The target was a glycosyl transferase family 28 C-terminal domain-containing protein.

Target sequence: MIFVTVGSVAPFDELIEKVDLLAGAQGETRIKDPIIQIGNGKYIPQNGRWFRFETDLSRYYMDADLIITHNGAGTLFEILPLGKKVIVVPNPNTVQLENIDIVIKLAKEGHIIPCFKVEALEGALKKAEKWIPVPYEKPICRMHELISQYLLGSPKKH

Starting minibinder sequence: MLTPEQREERRRFYRFLRRLLRGRGFPDDEIIFQLAMYSFRYDANGSVIFYDHNTKEEFRITDPARVAKLRKAIDDAADKAER

In silico complex, binder last:
């Protein structure tokens, strides 16, 4: 099963339209029977099941053989620990530079397949057929401790 | 969808975080991870909420004096970037 999600906030109709086109097509890069979270998008898929919002996407992630997603941090960090094949398509309408840097880094480390333009999706799908993700290890983040230490004014010293 | 003002506020905050992490000796590669895993917002009462997307934990700063100190630090980091 292929699961496609653009999250629940920003629309990404360009990706949904491309997925739908490939789901209705024939050939090697066909997307067979996708399940598509369209969020706030206006485009309604014709060639797959779709929904806008669900509180828990875990079953879709676990059942998927491939996930096609946007570059939302929440979505990425939910999927990465699961060891799934993931194609990440940054949403050009909402992306900030910091969010592109993480996609480049994750791709370089072998955790995801980057797809920087919707037009490149067919090539990314073909790459995904033989691709095996490098395992992602959850880092420990202490940002709240660093900010708290800053706000308490711990003296630095010489 | 964020308004232009909200996007600029977000950029100022991430600029401050980048400077903070560099000041604590984090390498640029690790800074990319930290900025991607971590987001912030103001709630309706003006508290600052930090969210770690990797652990799904929230950290709240509710004390007005601490919020004011954080906002000043964000402004000071932005002023340095503007010259």
């Amino acid at each position: 099963m292929i699961f496609v999600t653009v999250g629940s906030v920003a629309p990404f109709d360009e990706l949904i339209e491309k997925v739908d086109l490939l789901a209705g097509a024939q050939g090697e890069t066909r997307i067979k029977d996708p399940i598509i979270q369209i969020g706030n998008g206006k485009y309604i898929p014709q060639n797959g099941r779709w929904f806008r919002f669900e509180t828990d996407l875990s079953r879709y992630y676990m059942d998927a053989d491939l996930i096609i997603t946007h570059n939302g941090a929440g979505t990425l960090f939910e999927i990465l620990p699961l060891g799934k094949k993931v194609i990440v398509v940054p949403n050009p309408n909402t992306v900030q530079l910091e969010n592109i840097d993480i996609v480049i880094k994750l791709a370089k480390e072998g955790h995801i397949i980057p797809c920087f333009k919707v037009e490149a999706l067919e090539g990314a799908l073909k790459k995904a057929e033989k691709w095996i993700p490098v395992p992602y290890e959850k880092p420990i983040c202490r940002m709240h401790e660093l900010i708290s230490q800053y706000l308490l004014g711990s003296p630095k010293k010489h | 969808m964020l308004t232009p003002e909200q996007r600029e506020e977000r950029r100022r905050f991430y600029r401050f975080l980048r400077r903070l992490l560099r000041g604590r000796g984090f390498p640029d590669d690790e800074i990319i991870f930290q900025l991607a895993m971590y987001s912030f917002r103001y709630d309706a009462n003006g508290s600052v909420i930090f969210y770690d997307h990797n652990t799904k934990e929230e950290f709240r700063i509710t004390d007005p004096a601490r919020v004011a100190k954080l906002r000043k630090a964000i402004d000071d980091a932005a002023d340095k970037a503007e010259r």

All structures and effects on binding described here came from computational prediction, not laboratory measurement.

## Candidate 1

After substitution of phenylalanine 16 to lysine and tyrosine 38 to arginine, the binder was predicted to bind more loosely than the starting design. Phe16 had rested against target Tyr150, and Tyr38 against target Met143. The variant could not be placed reliably, but these largely nonpolar partners may have disfavored charge.

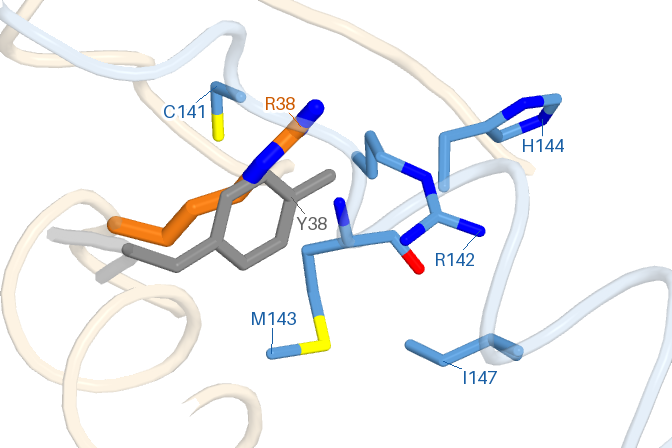
Tyrosine 38 to arginine near target Met143 and His144, with the old side chain gray, the new orange and target residues blue. The close-ups each come from a single predicted structure, whose polar contacts are dashed; the text counts only contacts that most of the models share.

## Candidate 2

According to the model, arginine 24 to tryptophan with asparagine 54 to serine likely had no effect on binding. Trp24 traded a hydrogen bond to target Gln149 for contacts with Tyr150 and the target's tail. Ser54 hydrogen-bonded to target Lys138 but lost the bond to Pro139. Neither substitution was kept.

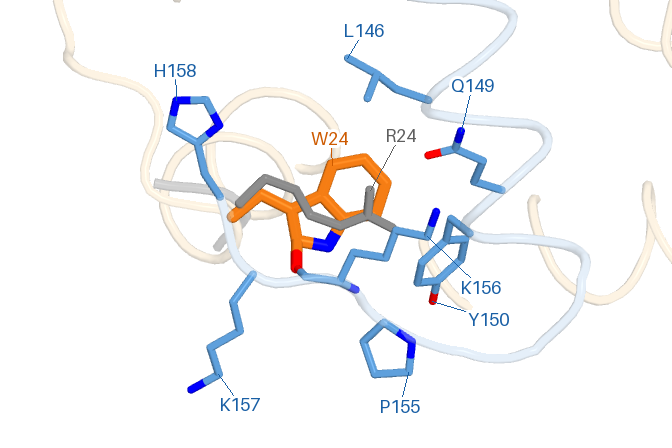
Arginine 24 to tryptophan near target Leu146, Gln149 and Tyr150.

## Candidate 3

In simulations, the variant with glycine 23 to glutamate and arginine 66 to glutamine was predicted to bind more favorably, becoming the current lead. On the third helix, Gln66 settled against target Leu151, which arginine had only grazed. Position 23 made no lasting contact, although replacing glycine may have steadied the first helix.

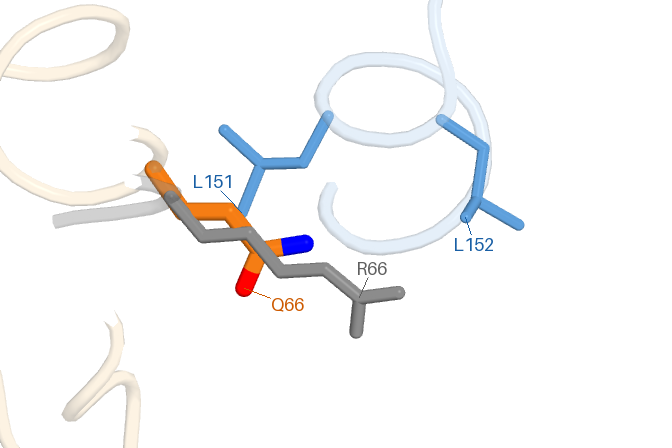
Arginine 66 to glutamine beside target Leu151 and Leu152.

## Candidate 4

After leucine 17 to alanine and lysine 56 to glycine, the binder was expected to bind as before. Ala17 gave up most of leucine's contact with target Met143 and Ile147, but binder Phe13 reached both, perhaps compensating. Gly56 lost the salt bridge to target Glu78. The current lead stood.

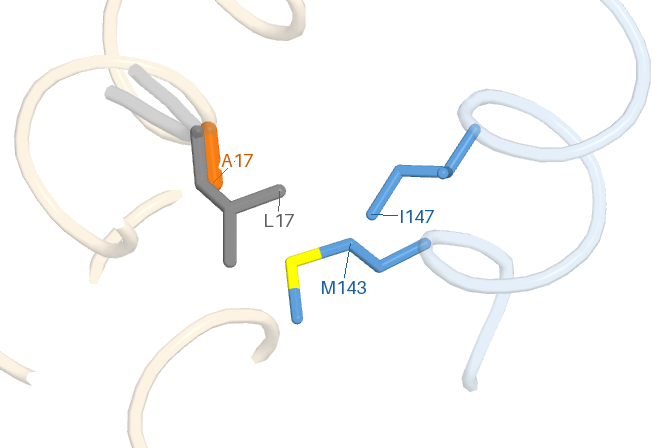
Leucine 17 to alanine opposite target Met143 and Ile147.

## Candidate 5

The model indicated that leucine 21 to serine with methionine 37 to lysine greatly diminished binding. Leu21 had touched target Met143 and Leu146, and Met37 had touched target Phe77, Pro139 and Cys141. No dependable arrangement emerged, plausibly because polar groups now faced two hydrophobic patches.

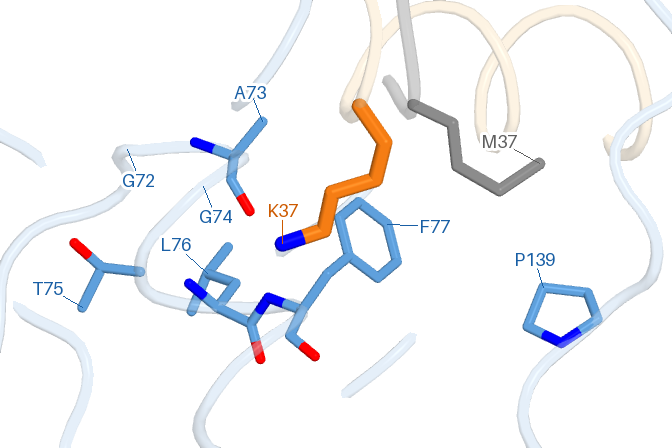
Methionine 37 to lysine, overlaid on the earlier pose, near target Phe77 and Pro139.

## Candidate 6

The simulated variant with aspartate 29 to isoleucine and alanine 36 to lysine was predicted to bind less favorably than the current lead. On the second helix, Ile29 reached target Ile102 but forfeited the salt bridge to Lys105. Lys36 kept target Phe77 and lost Ile102. The binder shifted, perhaps to accommodate the longer, charged side chain.

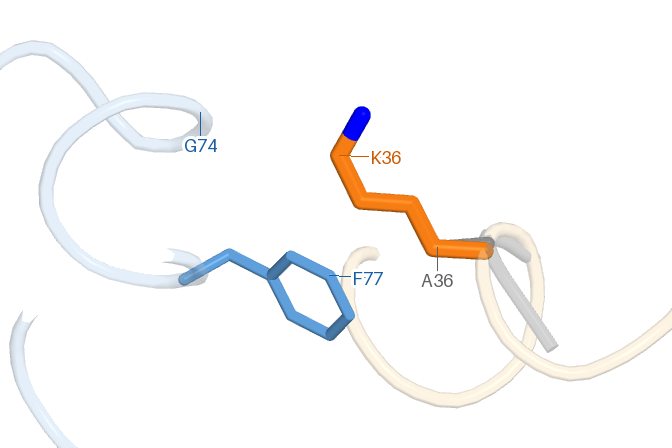
Alanine 36 to lysine near target Gly74 and Phe77, with the old binder overlaid on the new pose.

## Candidate 7

After methionine 37 to alanine and phenylalanine 59 to arginine, predicted binding was tighter, and both were kept. Arg59, on the third strand, still lay against target His144 and exchanged contact with Ile147 for a hydrogen bond to Ser148, which a phenyl ring cannot donate. The smaller Ala37 preserved a nonpolar contact with target Phe77.

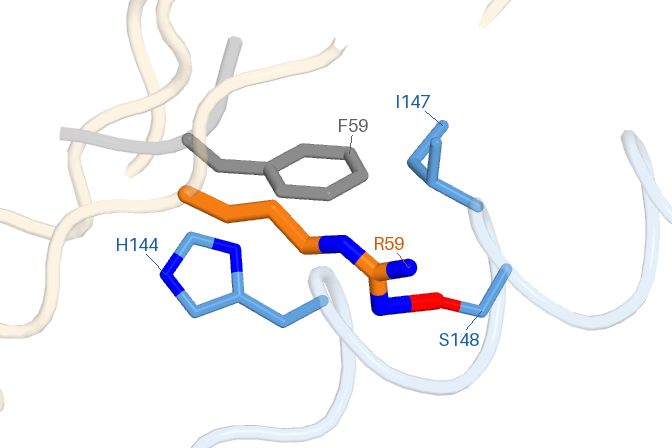
Phenylalanine 59 to arginine near target His144, Ile147 and Ser148.

## Candidate 8

By the model's account, leucine 17 to glutamine with glutamate 82 to serine likely left binding unchanged. Gln17 met target Met143 as leucine had, suggesting tolerance of a polar group, while position 82 lay outside the interface. Neither was adopted.

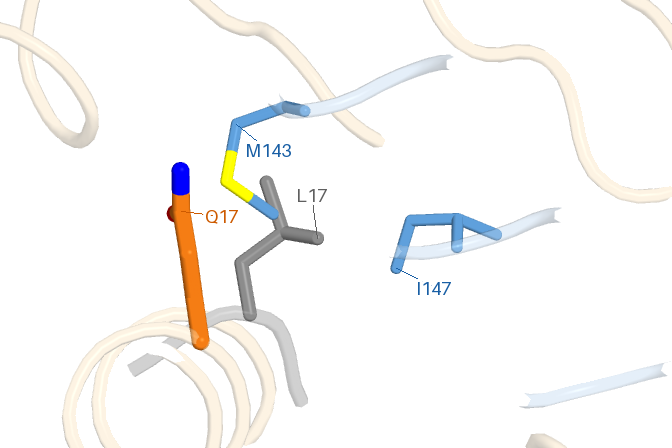
Leucine 17 to glutamine opposite target Met143 and Ile147.

## Candidate 9

In simulations, the variant combining arginine 24 to glutamine, phenylalanine 50 to leucine and asparagine 54 to leucine was predicted to bind more favorably and became the current lead. The loop residue Leu54 gave up target Tyr136 and Pro139 but reached Ile140 and Cys141, plausible partners for a hydrocarbon side chain. Gln24 and Leu50 retained target Leu146 and Ile147, respectively. Individual contributions were unresolved.

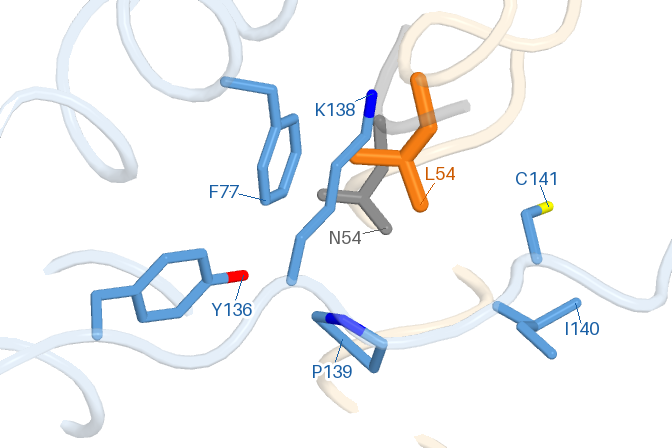
Asparagine 54 to leucine among target Phe77, Lys138, Ile140 and Cys141.

## Candidate 10

After arginine 10 to glycine and phenylalanine 16 to leucine, the binder was predicted to bind far more loosely. Leu16 lost the ring's contact with target Tyr150. Arg10 had only brushed target Gln96, but glycine could have destabilized the first helix, so either substitution might have been responsible.

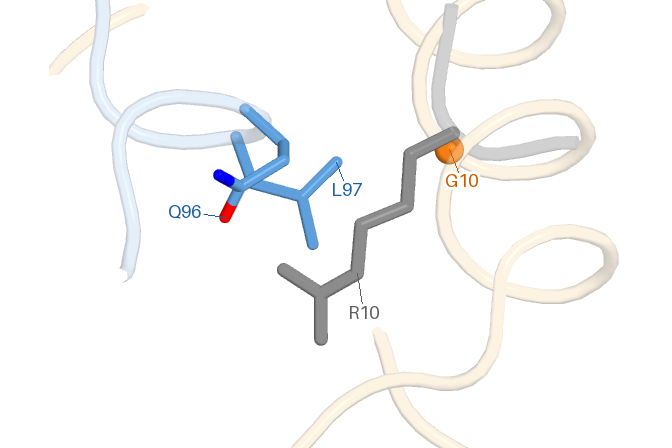
Arginine 10 to glycine near target Gln96 and Leu97.

## Candidate 11

The model suggested that glutamate 57 to asparagine with arginine 59 to leucine diminished binding. Asn57 kept its backbone hydrogen bond to target His144 but no longer packed against it. Leu59 still touched that histidine but could not hydrogen-bond to target Ser148, a probable cost.

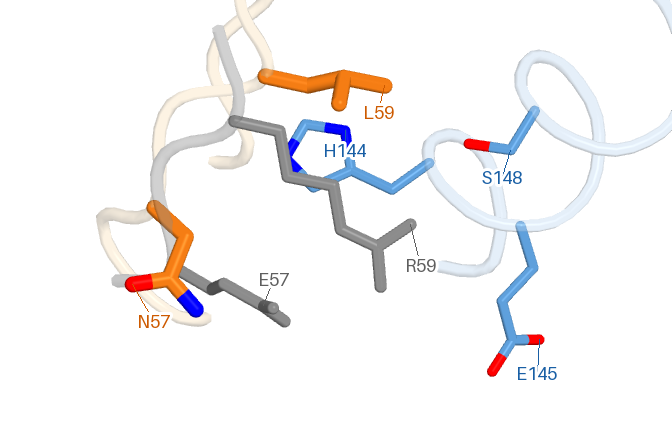
Arginine 59 to leucine and glutamate 57 to asparagine near target His144 and Ser148.

## Candidate 12

In the simulated complex, the variant with phenylalanine 16 to tyrosine and glutamate 30 to lysine was computed to bind far less favorably than the current lead. Tyr16 only skimmed target Tyr150, Lys30 found no stable partner, and binder Gln34 lost its hold on target Arg142 and Met143. Either the added hydroxyl or the charge reversal may have disturbed the fit.

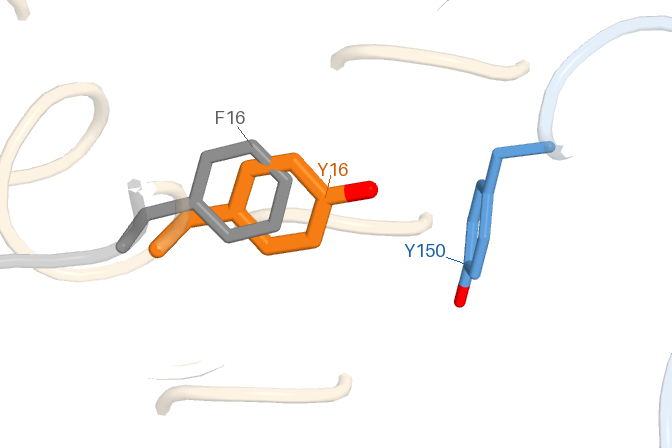
Phenylalanine 16 to tyrosine beside target Tyr150.

## Candidate 13

After leucine 17 to glutamine and histidine 53 to tyrosine, computed binding was tighter, and both were carried forward. Gln17 kept target Met143 while binder Phe13 took over Ile147. Since Gln17 had appeared neutral in candidate 8, Tyr53 was the likelier cause. It touched target Ala73 and Gly74 as histidine had, though its larger ring may have covered these small residues better.

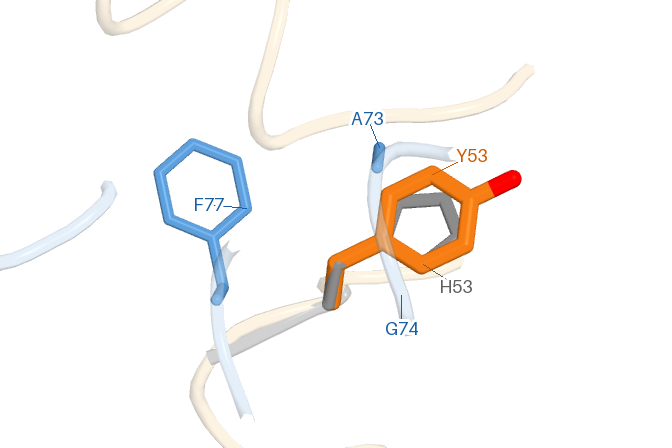
Histidine 53 to tyrosine near target Ala73, Gly74 and Phe77.

## Candidate 14

According to the model, isoleucine 61 to valine, glutamate 82 to serine and arginine 83 to glutamine together likely had no effect on binding. The shorter Val61 still reached target Leu151, and the two terminal residues remained unengaged. Binder Leu54 lost its backbone hydrogen bond to target Lys138. The current lead was retained.

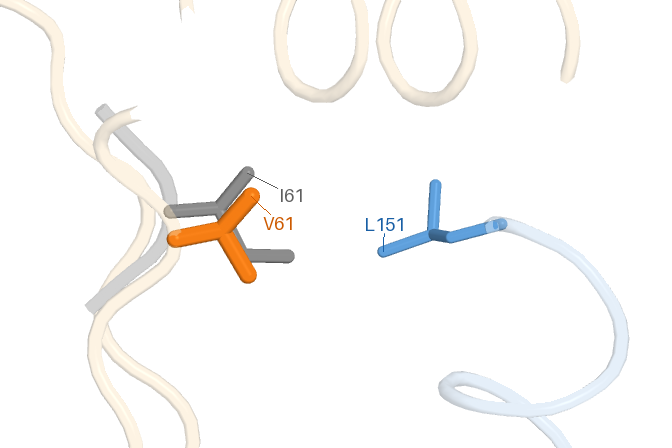
Isoleucine 61 to valine beside target Leu151.

## Candidate 15

In simulations, the variant with only glutamate 82 to serine and arginine 83 to glutamine was predicted to bind about as favorably as the current lead, which stayed in place. Neither position engaged the target before or after, so their charges seemed unimportant for recognition.

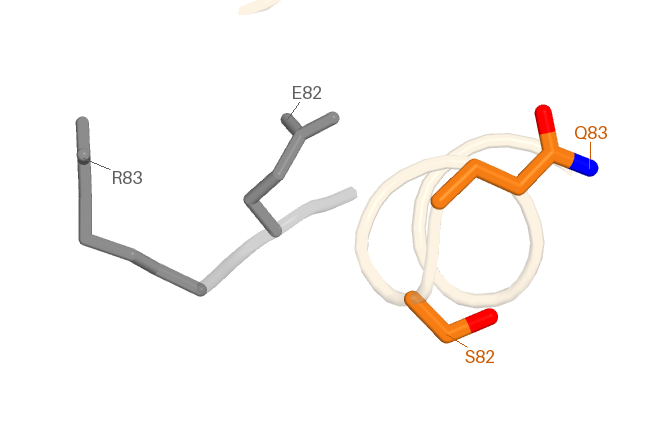
Glutamate 82 to serine and arginine 83 to glutamine, with the old binder overlaid on the new pose and no target residue nearby.

## Candidate 16

After leucine 20 to methionine, leucine 54 to serine and arginine 59 to asparagine, the binder was expected to bind much more loosely. Ser54 lost target Phe77, Ile140 and Cys141, while the shorter Asn59 lost hydrogen bonds to target His144 and Ser148. Met20 added contacts with target Ile147 and Tyr150, apparently without offsetting these losses.

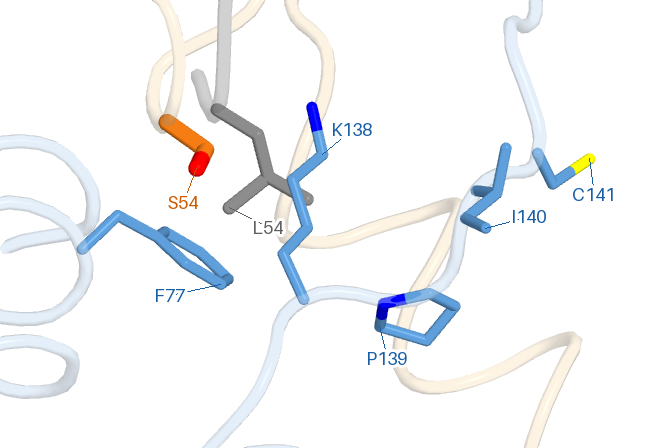
Leucine 54 to serine among target Phe77, Lys138, Ile140 and Cys141.

## Candidate 17

The model indicated that isoleucine 61 to valine with glutamate 82 to serine likely left binding unchanged. Valine again appeared sufficient against target Leu151, and Ser82 stayed clear of the interface. Binder Leu54 lost its packing against target Lys138 at no evident cost. Neither substitution was kept.

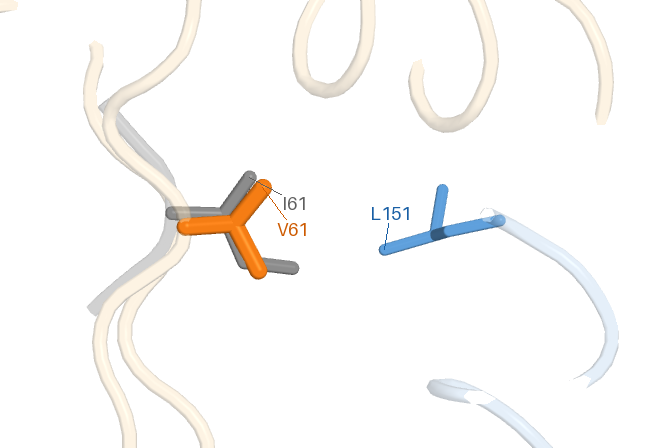
Isoleucine 61 to valine next to target Leu151.

## The resulting design

Candidate 13 was the best overall, with predicted binding far better than that of the starting design. It accumulated Gln17, Glu23, Gln24, Ala37, Leu50, Tyr53, Leu54, Arg59 and Gln66.

Final sequence: MLTPEQREERRRFYRFQRRLLREQGFPDDEIIFQLAAYSFRYDANGSVILYDYLTKEERRITDPAQVAKLRKAIDDAADKAER

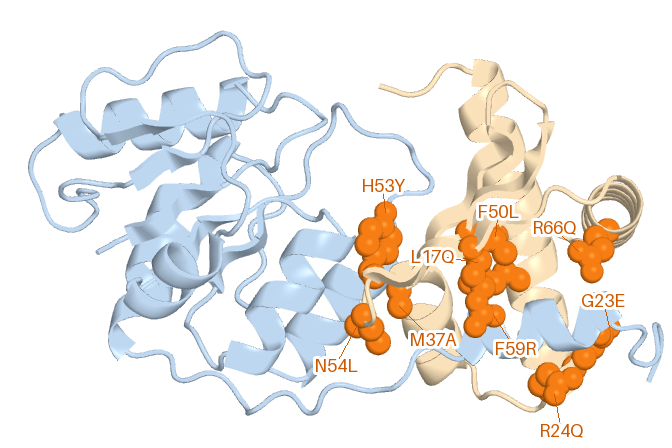
The final complex, with the target pale blue, the binder pale orange and the substituted side chains as orange spheres.

The predictions favored nonpolar coverage of two target surfaces. Binder Phe13, Leu20, Leu21, Phe26, Tyr38, Leu50 and Ile61 lined the target helix bearing Met143, Leu146, Ile147 and Leu151. Binder Ile32, Phe33 and the small Ala36 and Ala37 covered the patch around target Phe77 and Ile102. Nearby, the preferred binder loop carried tyrosine at 53 and hydrophobic leucine at 54.

The favored polar contacts were a long hydrogen-bond donor at binder position 59 reaching target Ser148, Gln34 bonding to the target backbone, and Asp29 pairing with target Lys105. Binder positions 17, 61, 82 and 83 tolerated the replacements tried.

The predictions argued against replacing binder Phe16, although it made no steady contact in the final complex. They also disfavored positive charge at binder positions 30 and 36 to 38, glycine at 10, serine in place of leucine at 21 or 54, and shorter side chains at 59. Each caution remained an inference from substitutions made in combination.